# Mutating a minibinder against a putative gamma-glutamylcyclotransferase

The target is a putative gamma-glutamylcyclotransferase from Aestuariicella.

Target sequence: MAMNLFAYGLLQHADVLQQLIGEPLNGEVATLPGYTRRQLLLSGFKPCAMAVPEDGHSLSGVLFRDVSPSALAAMDAFEMLDEQIYRRETVSVSTAAGENVACEVYLQGAALTDDNLGDPWCETSFMEEYYQHYVEVMVPEFLAARQIGRPQE

Starting binder sequence: SLKKKLKKFKKELKKRLIKIFFENKEEAEKALEESFKKAGVSKEEYDYLYKNYIERYGYYGLKALLDSL

Predicted structure:
């Protein structure tokens, strides 16, 4: 069953998304009230975004409608749901036209603690310092690793 | 055989190694090498697995390796 998805980090960017799922998705700007973004800090990874609750704030991102089950499964694997780094939850976002849309969003998973959260998110710094590493290294490594067979005898 | 040695790897140990990786990658790599040694994996076999899975693909390679066990 297809689902709507609200993306506020790497998945909102076409370069990442198209590599990950192999198809374009139509996105529109949307807002998730009650959240802001912090750096997610994990050993072995460059900083990426984590939505955290914060009263009085709103989080801007991109709403994708009718995301296929296979696309969602690839996103779940990339966001490490099995490892409980992120978890997925249904929320309501507001579009520019004022429509409220129920959708899935990736939020802080149970494996994380406050030590995994860094500075408030700065999109400009992320795009300058880390985005190309994700596009050119991390996403290709993820895709290649999914193709690895069992070790030979 | 290497495949048979790796089948001794317990599910709980795999989860622990992954968790340690996100806290300290180097510590997880040491723990992995020690766990493989206890399972009878030679230094040469470990170096092959490390180079072809972990060194090349980072976390996602570690996950793929552990999922294949």
């Amino acid at each position: 069953m297809a689902m709507n998805l609200f993306a506020y980090g790497l998945l909102q960017h076409a370069d990442v998304l198209q590599q990950l799922i192999g198809e374009p998705l139509n996105g529109e700007v949307a807002t998730l009230p009650g959240y802001t973004r912090r750096q997610l800090l994990l050993s072995g990874f460059k900083p990426c975004a984590m939505a955290v609750p914060e009263d009085g704030h709103s989080l801007s991102g991109v709403l994708f409608r009718d995301v296929s089950p296979s696309a969602l499964a690839a996103m779940d694997a990339f966001e490490m749901l099995d490892e409980q780094i992120y978890r997925r939850e249904t929320v309501s976002v507001s579009t520019a036209a004022g429509e409220n849309v129920a959708c899935e969003v990736y939020l802080q998973g149970a494996a994380l603690t406050d030590d995994n959260l860094g500075d408030p998110w700065c999109e400009t710094s992320f795009m300058e310092e880390y985005y190309q590493h994700y596009v050119e290294v991390m996403v290709p490594e993820f895709l290649a690793a999914r193709q690895i067979g069992r070790p030979q005898e | 055989s290497l495949k048979k040695k790796l089948k001794k790897f317990k599910k709980e140990l795999k989860k622990r190694l992954i968790k340690i990786f996100f806290e300290n990658k180097e510590e997880a790599e040491k723990a992995l090498e020690e766990s493989f040694k206890k399972a009878g994996v030679s230094k040469e076999e470990y170096d092959y697995l490390y180079k072809n899975y972990i060194e090349r693909y980072g976390y996602y390679g570690l996950k793929a390796l552990l999922d294949s066990l």

All structures and binding effects described here are computed, and none is measured.

## Tyrosine in place of Phe22

Tyrosine in place of the binder's Phe22 is expected to reduce affinity greatly. In the parent, the best design so far, this helix 2 residue rests against the target's Leu42, Phe45, Met80, Glu83 and Ile85 and forms a backbone hydrogen bond with target Ser43. The variant cannot be placed reliably, but the added hydroxyl may be too bulky or polar for this mostly hydrophobic patch.

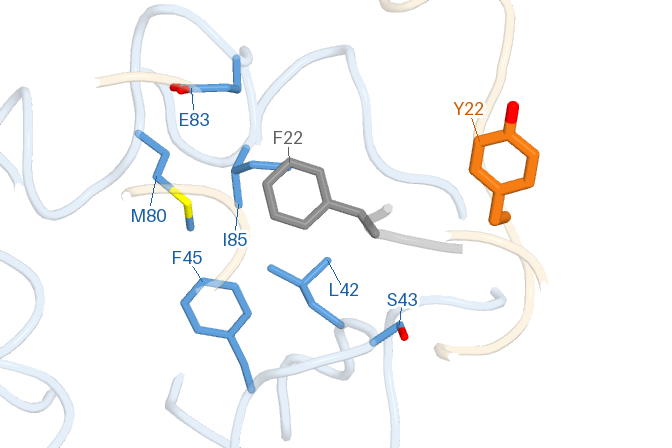
Tyrosine (orange) in place of Phe22 (gray), overlaid on the parent's pose, with target residues including Phe45, Met80 and Ile85 in blue. These views use one predicted model apiece and draw its polar contacts as dashes; the text counts only contacts that most of the models share.

## Lysine in place of Glu23

Lysine in place of Glu23 is predicted to be harmless but no help, so the parent stays. Either residue only grazes target Ser43, which may be why reversing the charge matters so little.

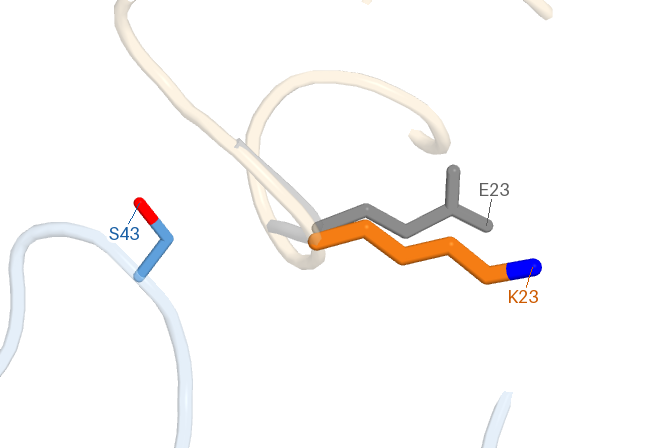
Lysine in place of Glu23, beside target Ser43.

## Serine in place of Arg56, isoleucine in place of Leu65

With serine in place of Arg56 and isoleucine in place of Leu65, the variant is inferior by the score. In the parent, Arg56 on helix 4 just reaches target Glu141, and Leu65 on helix 5 brushes target Pro151. These faint contacts explain little, and the new pose is uncertain. Both replacements favor helices less, so either could be responsible.

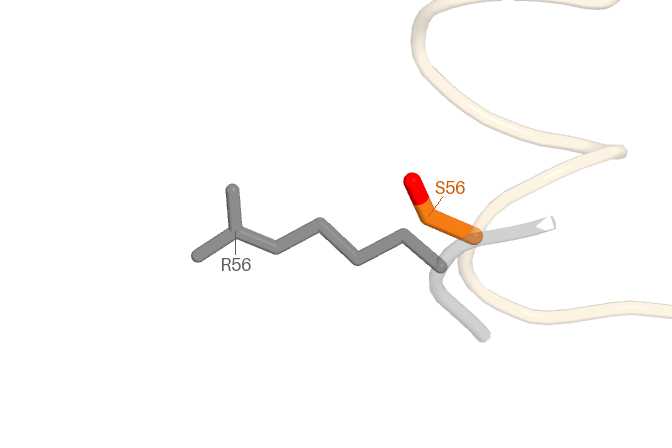
Serine in place of Arg56, with no target residue near enough to show.

## Proline in place of Leu65

Proline in place of Leu65 is predicted to be very harmful. The leucine has little contact with target Pro151 to lose, yet no dependable complex emerges. Proline lacks the amide hydrogen that helical bonding needs, so it probably disrupts helix 5.

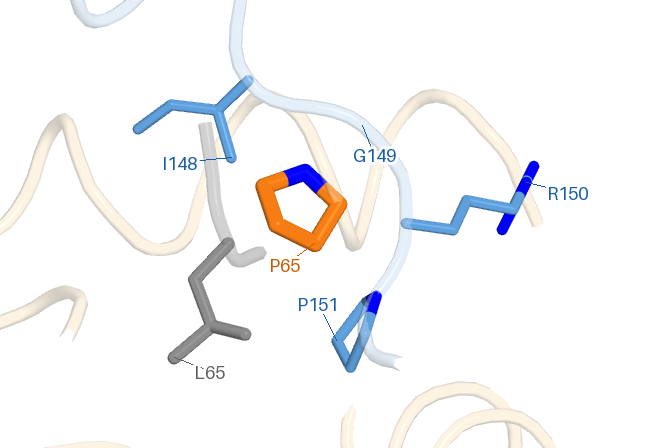
Proline in place of Leu65, overlaid on the parent's pose near target Ile148 through Pro151.

## Methionine in place of Phe22

Methionine in place of Phe22 is expected to reduce affinity. It remains hydrophobic, but its flexible, unbranched chain may settle less firmly than the ring against target Met80 and Ile85. The model is too uncertain to confirm this.

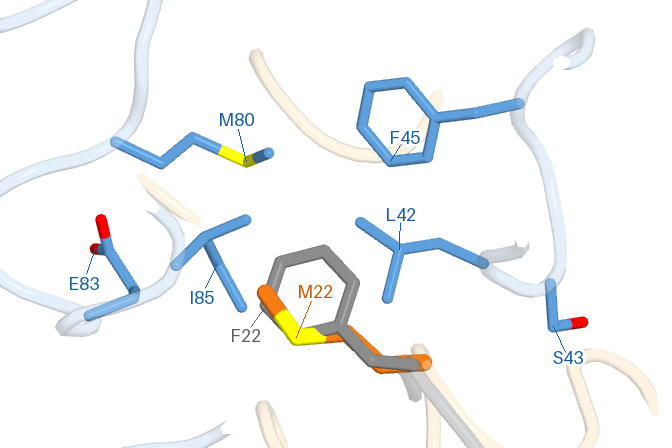
Methionine in place of Phe22, near target Leu42, Phe45, Met80 and Ile85.

## Proline in place of Gly61

The variant with proline in place of Gly61 is far inferior by the score. The glycine lies within helix 5, lightly touching target Ala145. No reliable pose results, plausibly because proline distorts the helix that presents the binder's Tyr59, Tyr60 and Lys63.

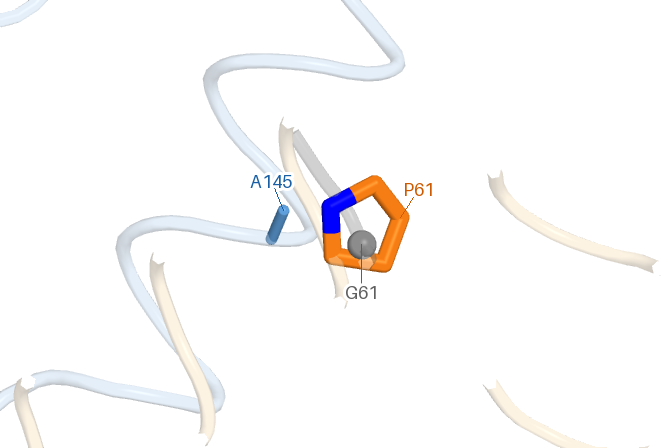
Proline in place of Gly61, beside target Ala145.

## Serine in place of Phe21, phenylalanine in place of Tyr53

Together, serine in place of Phe21 and phenylalanine in place of Tyr53 are expected to reduce affinity sharply. In the parent, Phe21 makes a backbone hydrogen bond to target Ser43. Tyr53, on helix 4, lies against the target's Ile148 and Pro151 and hydrogen-bonds to its Gly149 backbone. Phenylalanine cannot make that side-chain bond, while serine removes hydrophobic bulk from helix 2. The pose is unresolved, and the two effects cannot be separated.

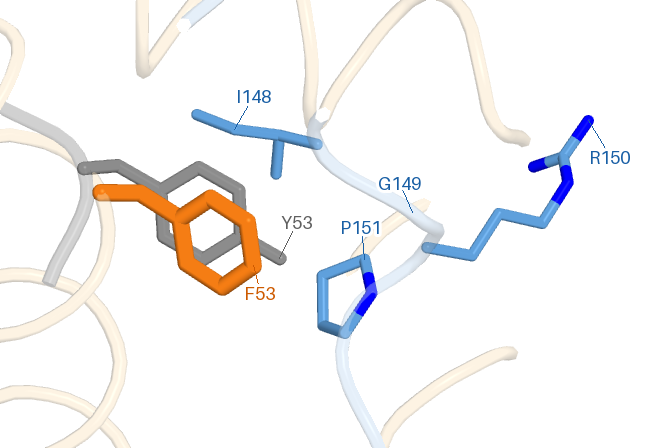
Phenylalanine in place of Tyr53, overlaid on the parent's pose near target Ile148, Gly149 and Pro151.

## Leucine in place of Phe22

Leucine in place of Phe22 is expected to enhance affinity greatly, and this variant becomes the parent. Leucine keeps the backbone bond with target Ser43 and the contacts with target Met80, Glu83 and Ile85, giving up those with Leu42 and Phe45.

Elsewhere, binder Lys63 shifts its packing from target Glu83 to Asp82, and binder Leu65 settles onto target Pro151, although binder Asp67 now nears the like-charged Asp82. Compared with phenylalanine, tyrosine and methionine, a compact, branched hydrophobic side chain seems to seat the binder better.

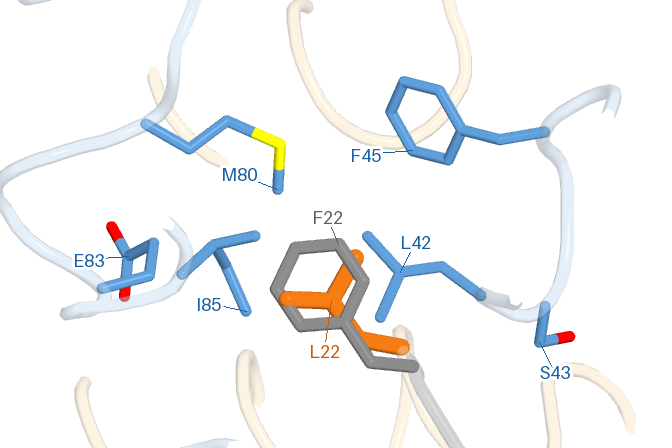
Leucine in place of Phe22, near target Ser43, Met80, Glu83 and Ile85.

## Lysine in place of Glu23, phenylalanine in place of Tyr60

Combining lysine in place of Glu23 with phenylalanine in place of Tyr60 is predicted to be very harmful. Position 23 still only skims target Ser43. Tyr60, on helix 5, sits among the target's Phe45, Phe78 and Phe142 and hydrogen-bonds to the Phe78 backbone. Phenylalanine loses both links to Phe78 and meets target Met138 instead. Binder Leu22 also loses contact with target Glu83. Since the lysine was neutral earlier, suspicion falls on position 60.

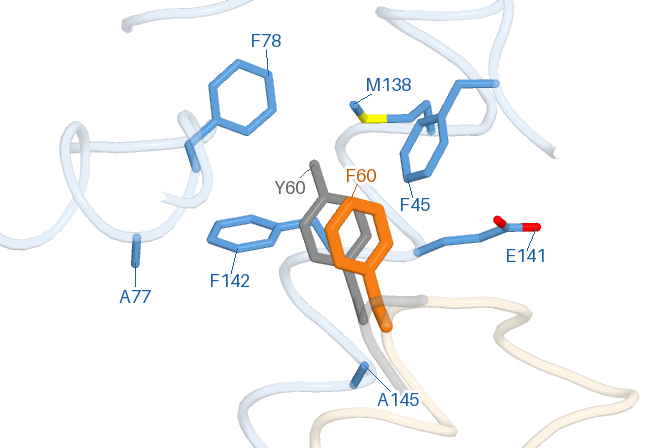
Phenylalanine in place of Tyr60, among target Phe45, Phe78, Met138 and Phe142.

## Phenylalanine in place of Tyr60

On its own, phenylalanine in place of Tyr60 is far inferior to the parent by the score. The ring touches target Phe45, Met80, Met138 and Phe142, again leaving Phe78. The backbone bond with target Ser43 passes from binder Leu22 to Phe21, and binder Leu6 parts from target Pro151. Removing the hydroxyl is thus enough for the loss, perhaps because it helps position the binder as a whole.

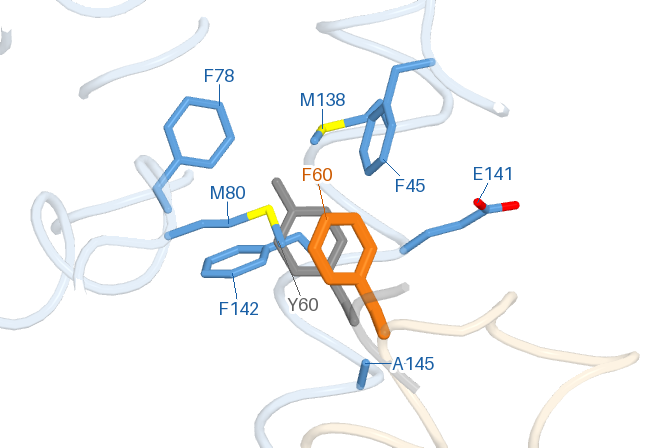
Phenylalanine in place of Tyr60, near target Phe45, Phe78, Met80 and Phe142.

## Tyrosine in place of Arg56, glutamate in place of Tyr59

Tyrosine in place of Arg56, paired with glutamate in place of Tyr59, is expected to reduce affinity severely. Arg56 hardly meets target Glu141, whereas Tyr59 covers target Phe45, Met80 and Glu83 and hydrogen-bonds to the last. Glutamate would remove that ring and bring negative charges together. This is a plausible cause, but neither mutation is tested alone and the pose is unreliable.

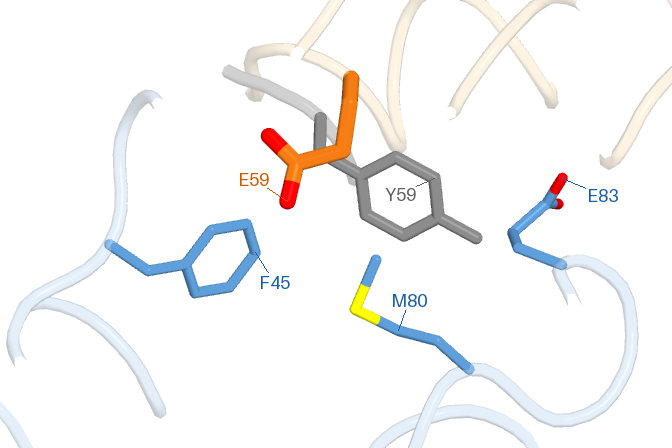
Glutamate in place of Tyr59, overlaid on the parent's pose near target Phe45, Met80 and Glu83.

## Threonine in place of Asn24

Threonine in place of Asn24 is predicted to be highly harmful. This loop residue's slight contact with target Ser43 does not explain the result, and the variant has no trustworthy pose. Asparagine may allow a turn between helices 2 and 3 that the branched threonine resists.

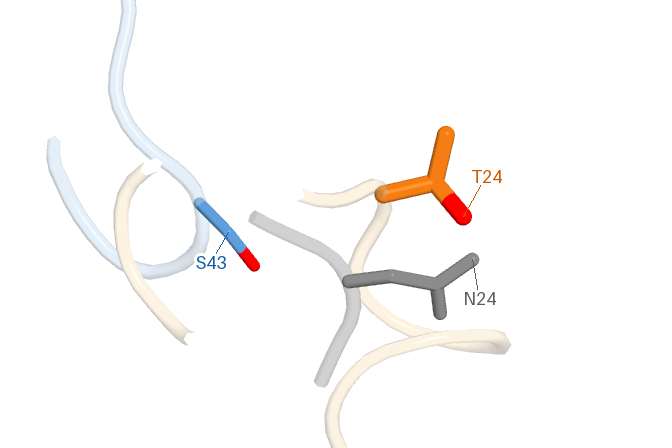
Threonine in place of Asn24, beside target Ser43.

## Valine in place of Leu6

With valine in place of Leu6, the design is far inferior by the score. Leu6 reaches from helix 1 to target Pro151. Valine is shorter and less suited to helices, so it may weaken that contact or the binder's fold; the uncertain model cannot say which.

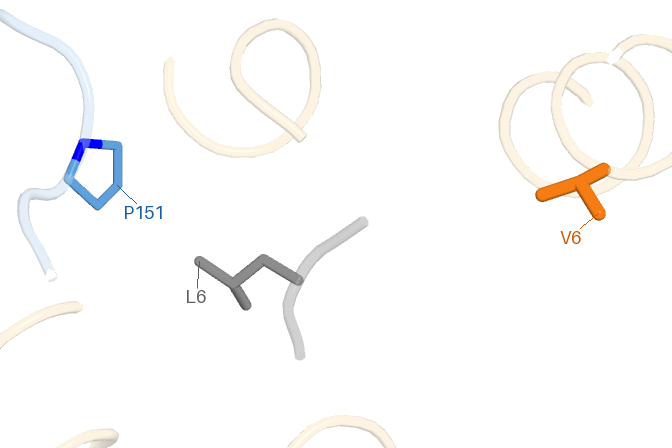
Valine in place of Leu6, overlaid on the parent's pose beside target Pro151.

## Leucine in place of Lys3, lysine in place of Asn52

Leucine in place of Lys3 and lysine in place of Asn52 are together predicted to be helpful, and both join Leu22 in the new parent. On helix 1, leucine keeps the contact with target Glu153 while removing a positive charge near target Arg150. On helix 4, Lys52 lies against target Ile148, which asparagine only grazed. Less repulsion, better packing or both could account for the gain.

Binder Tyr60 meanwhile gains target Met138 and loses its contact and hydrogen bond with target Phe78, so that bond appears dispensable.

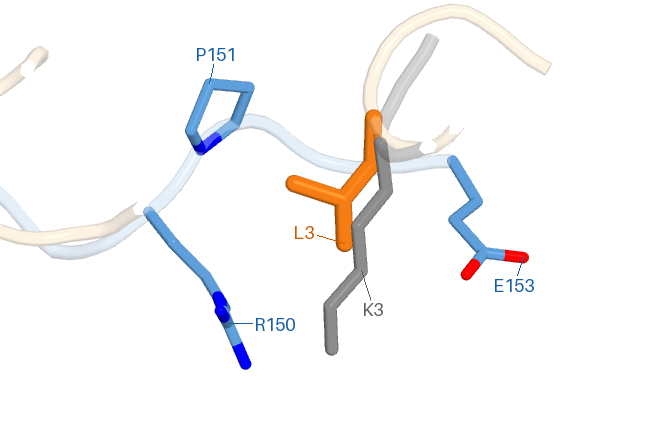
Leucine in place of Lys3, near target Arg150, Pro151 and Glu153.

## Glutamine in place of Leu3, asparagine in place of Ile18

Glutamine in place of Leu3 plus asparagine in place of Ile18 is expected to reduce affinity greatly. In the parent, Leu3 leans on target Glu153, and Ile18, from helix 2, on target Glu83. Both mutations make a hydrophobic side chain polar, which could cost packing at the interface or inside the binder. No clear pose emerges, and neither can be singled out.

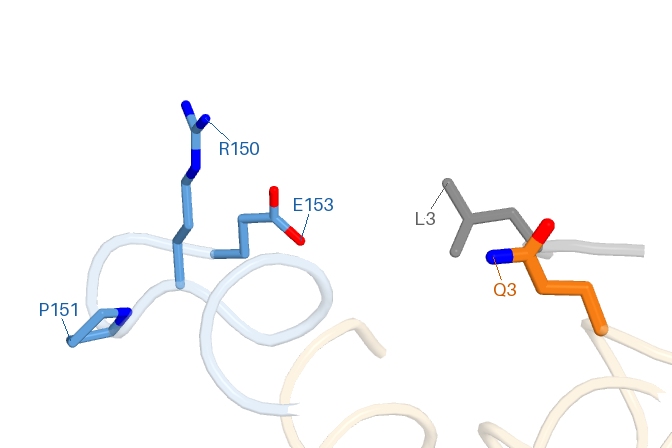
Glutamine in place of Leu3, near target Arg150, Pro151 and Glu153.

## Valine in place of Leu2, phenylalanine in place of Tyr60

The variant with valine in place of Leu2 and phenylalanine in place of Tyr60 is inferior by the score. Leu2 brushes target Pro151 and Gln152, while valine makes no lasting contact. Phe60 keeps target Phe45, Met138 and Phe142 but loses Glu141, and binder Leu6 again leaves Pro151. The result fits a preference for tyrosine even without the bond to target Phe78, though valine may contribute.

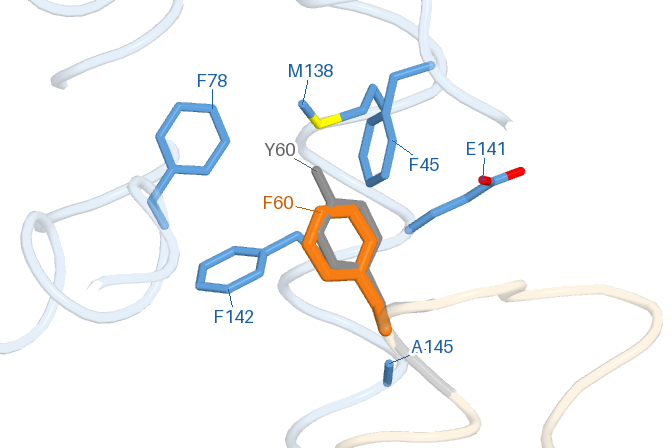
Phenylalanine in place of Tyr60, near target Phe45, Met138, Glu141 and Phe142.

## The resulting design

The best design has leucine in place of Lys3, leucine in place of Phe22 and lysine in place of Asn52. By the score, it is far superior to the starting binder.

Final sequence: SLLKKLKKFKKELKKRLIKIFLENKEEAEKALEESFKKAGVSKEEYDYLYKKYIERYGYYGLKALLDSL

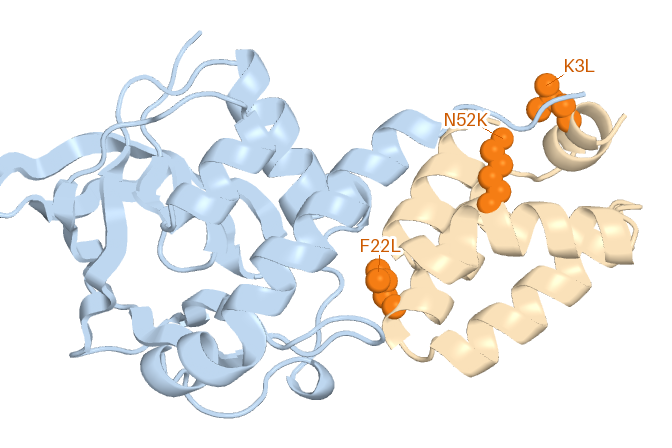
The final complex, with the target pale blue, the binder pale orange and the mutated side chains as orange spheres.

## What this target wants from a binder

The predictions favor leucine at binder position 22, against target Met80, Glu83 and Ile85, with its backbone bonded to target Ser43. They also favor tyrosine over phenylalanine at position 60, beside target Phe45 and Phe142. In the best model, binder Tyr59 hydrogen-bonds to target Glu83, and binder Lys63 forms salt bridges with target Asp82 and Glu83.

Toward the target's C-terminus, from Ala144 to Glu153, the modelled interface relies on the binder's Leu6, Leu49, Tyr53, Tyr57 and Leu65 for hydrophobic and aromatic packing. Binder Leu3 and Lys52 are favored there as a pair.

The predictions argue against proline in helix 5, tyrosine or methionine at position 22, valine at 6 and threonine at 24. Less certainly, since these come only from paired mutations, they disfavor glutamate at 59, phenylalanine at 53 and small polar residues at 18 or 21.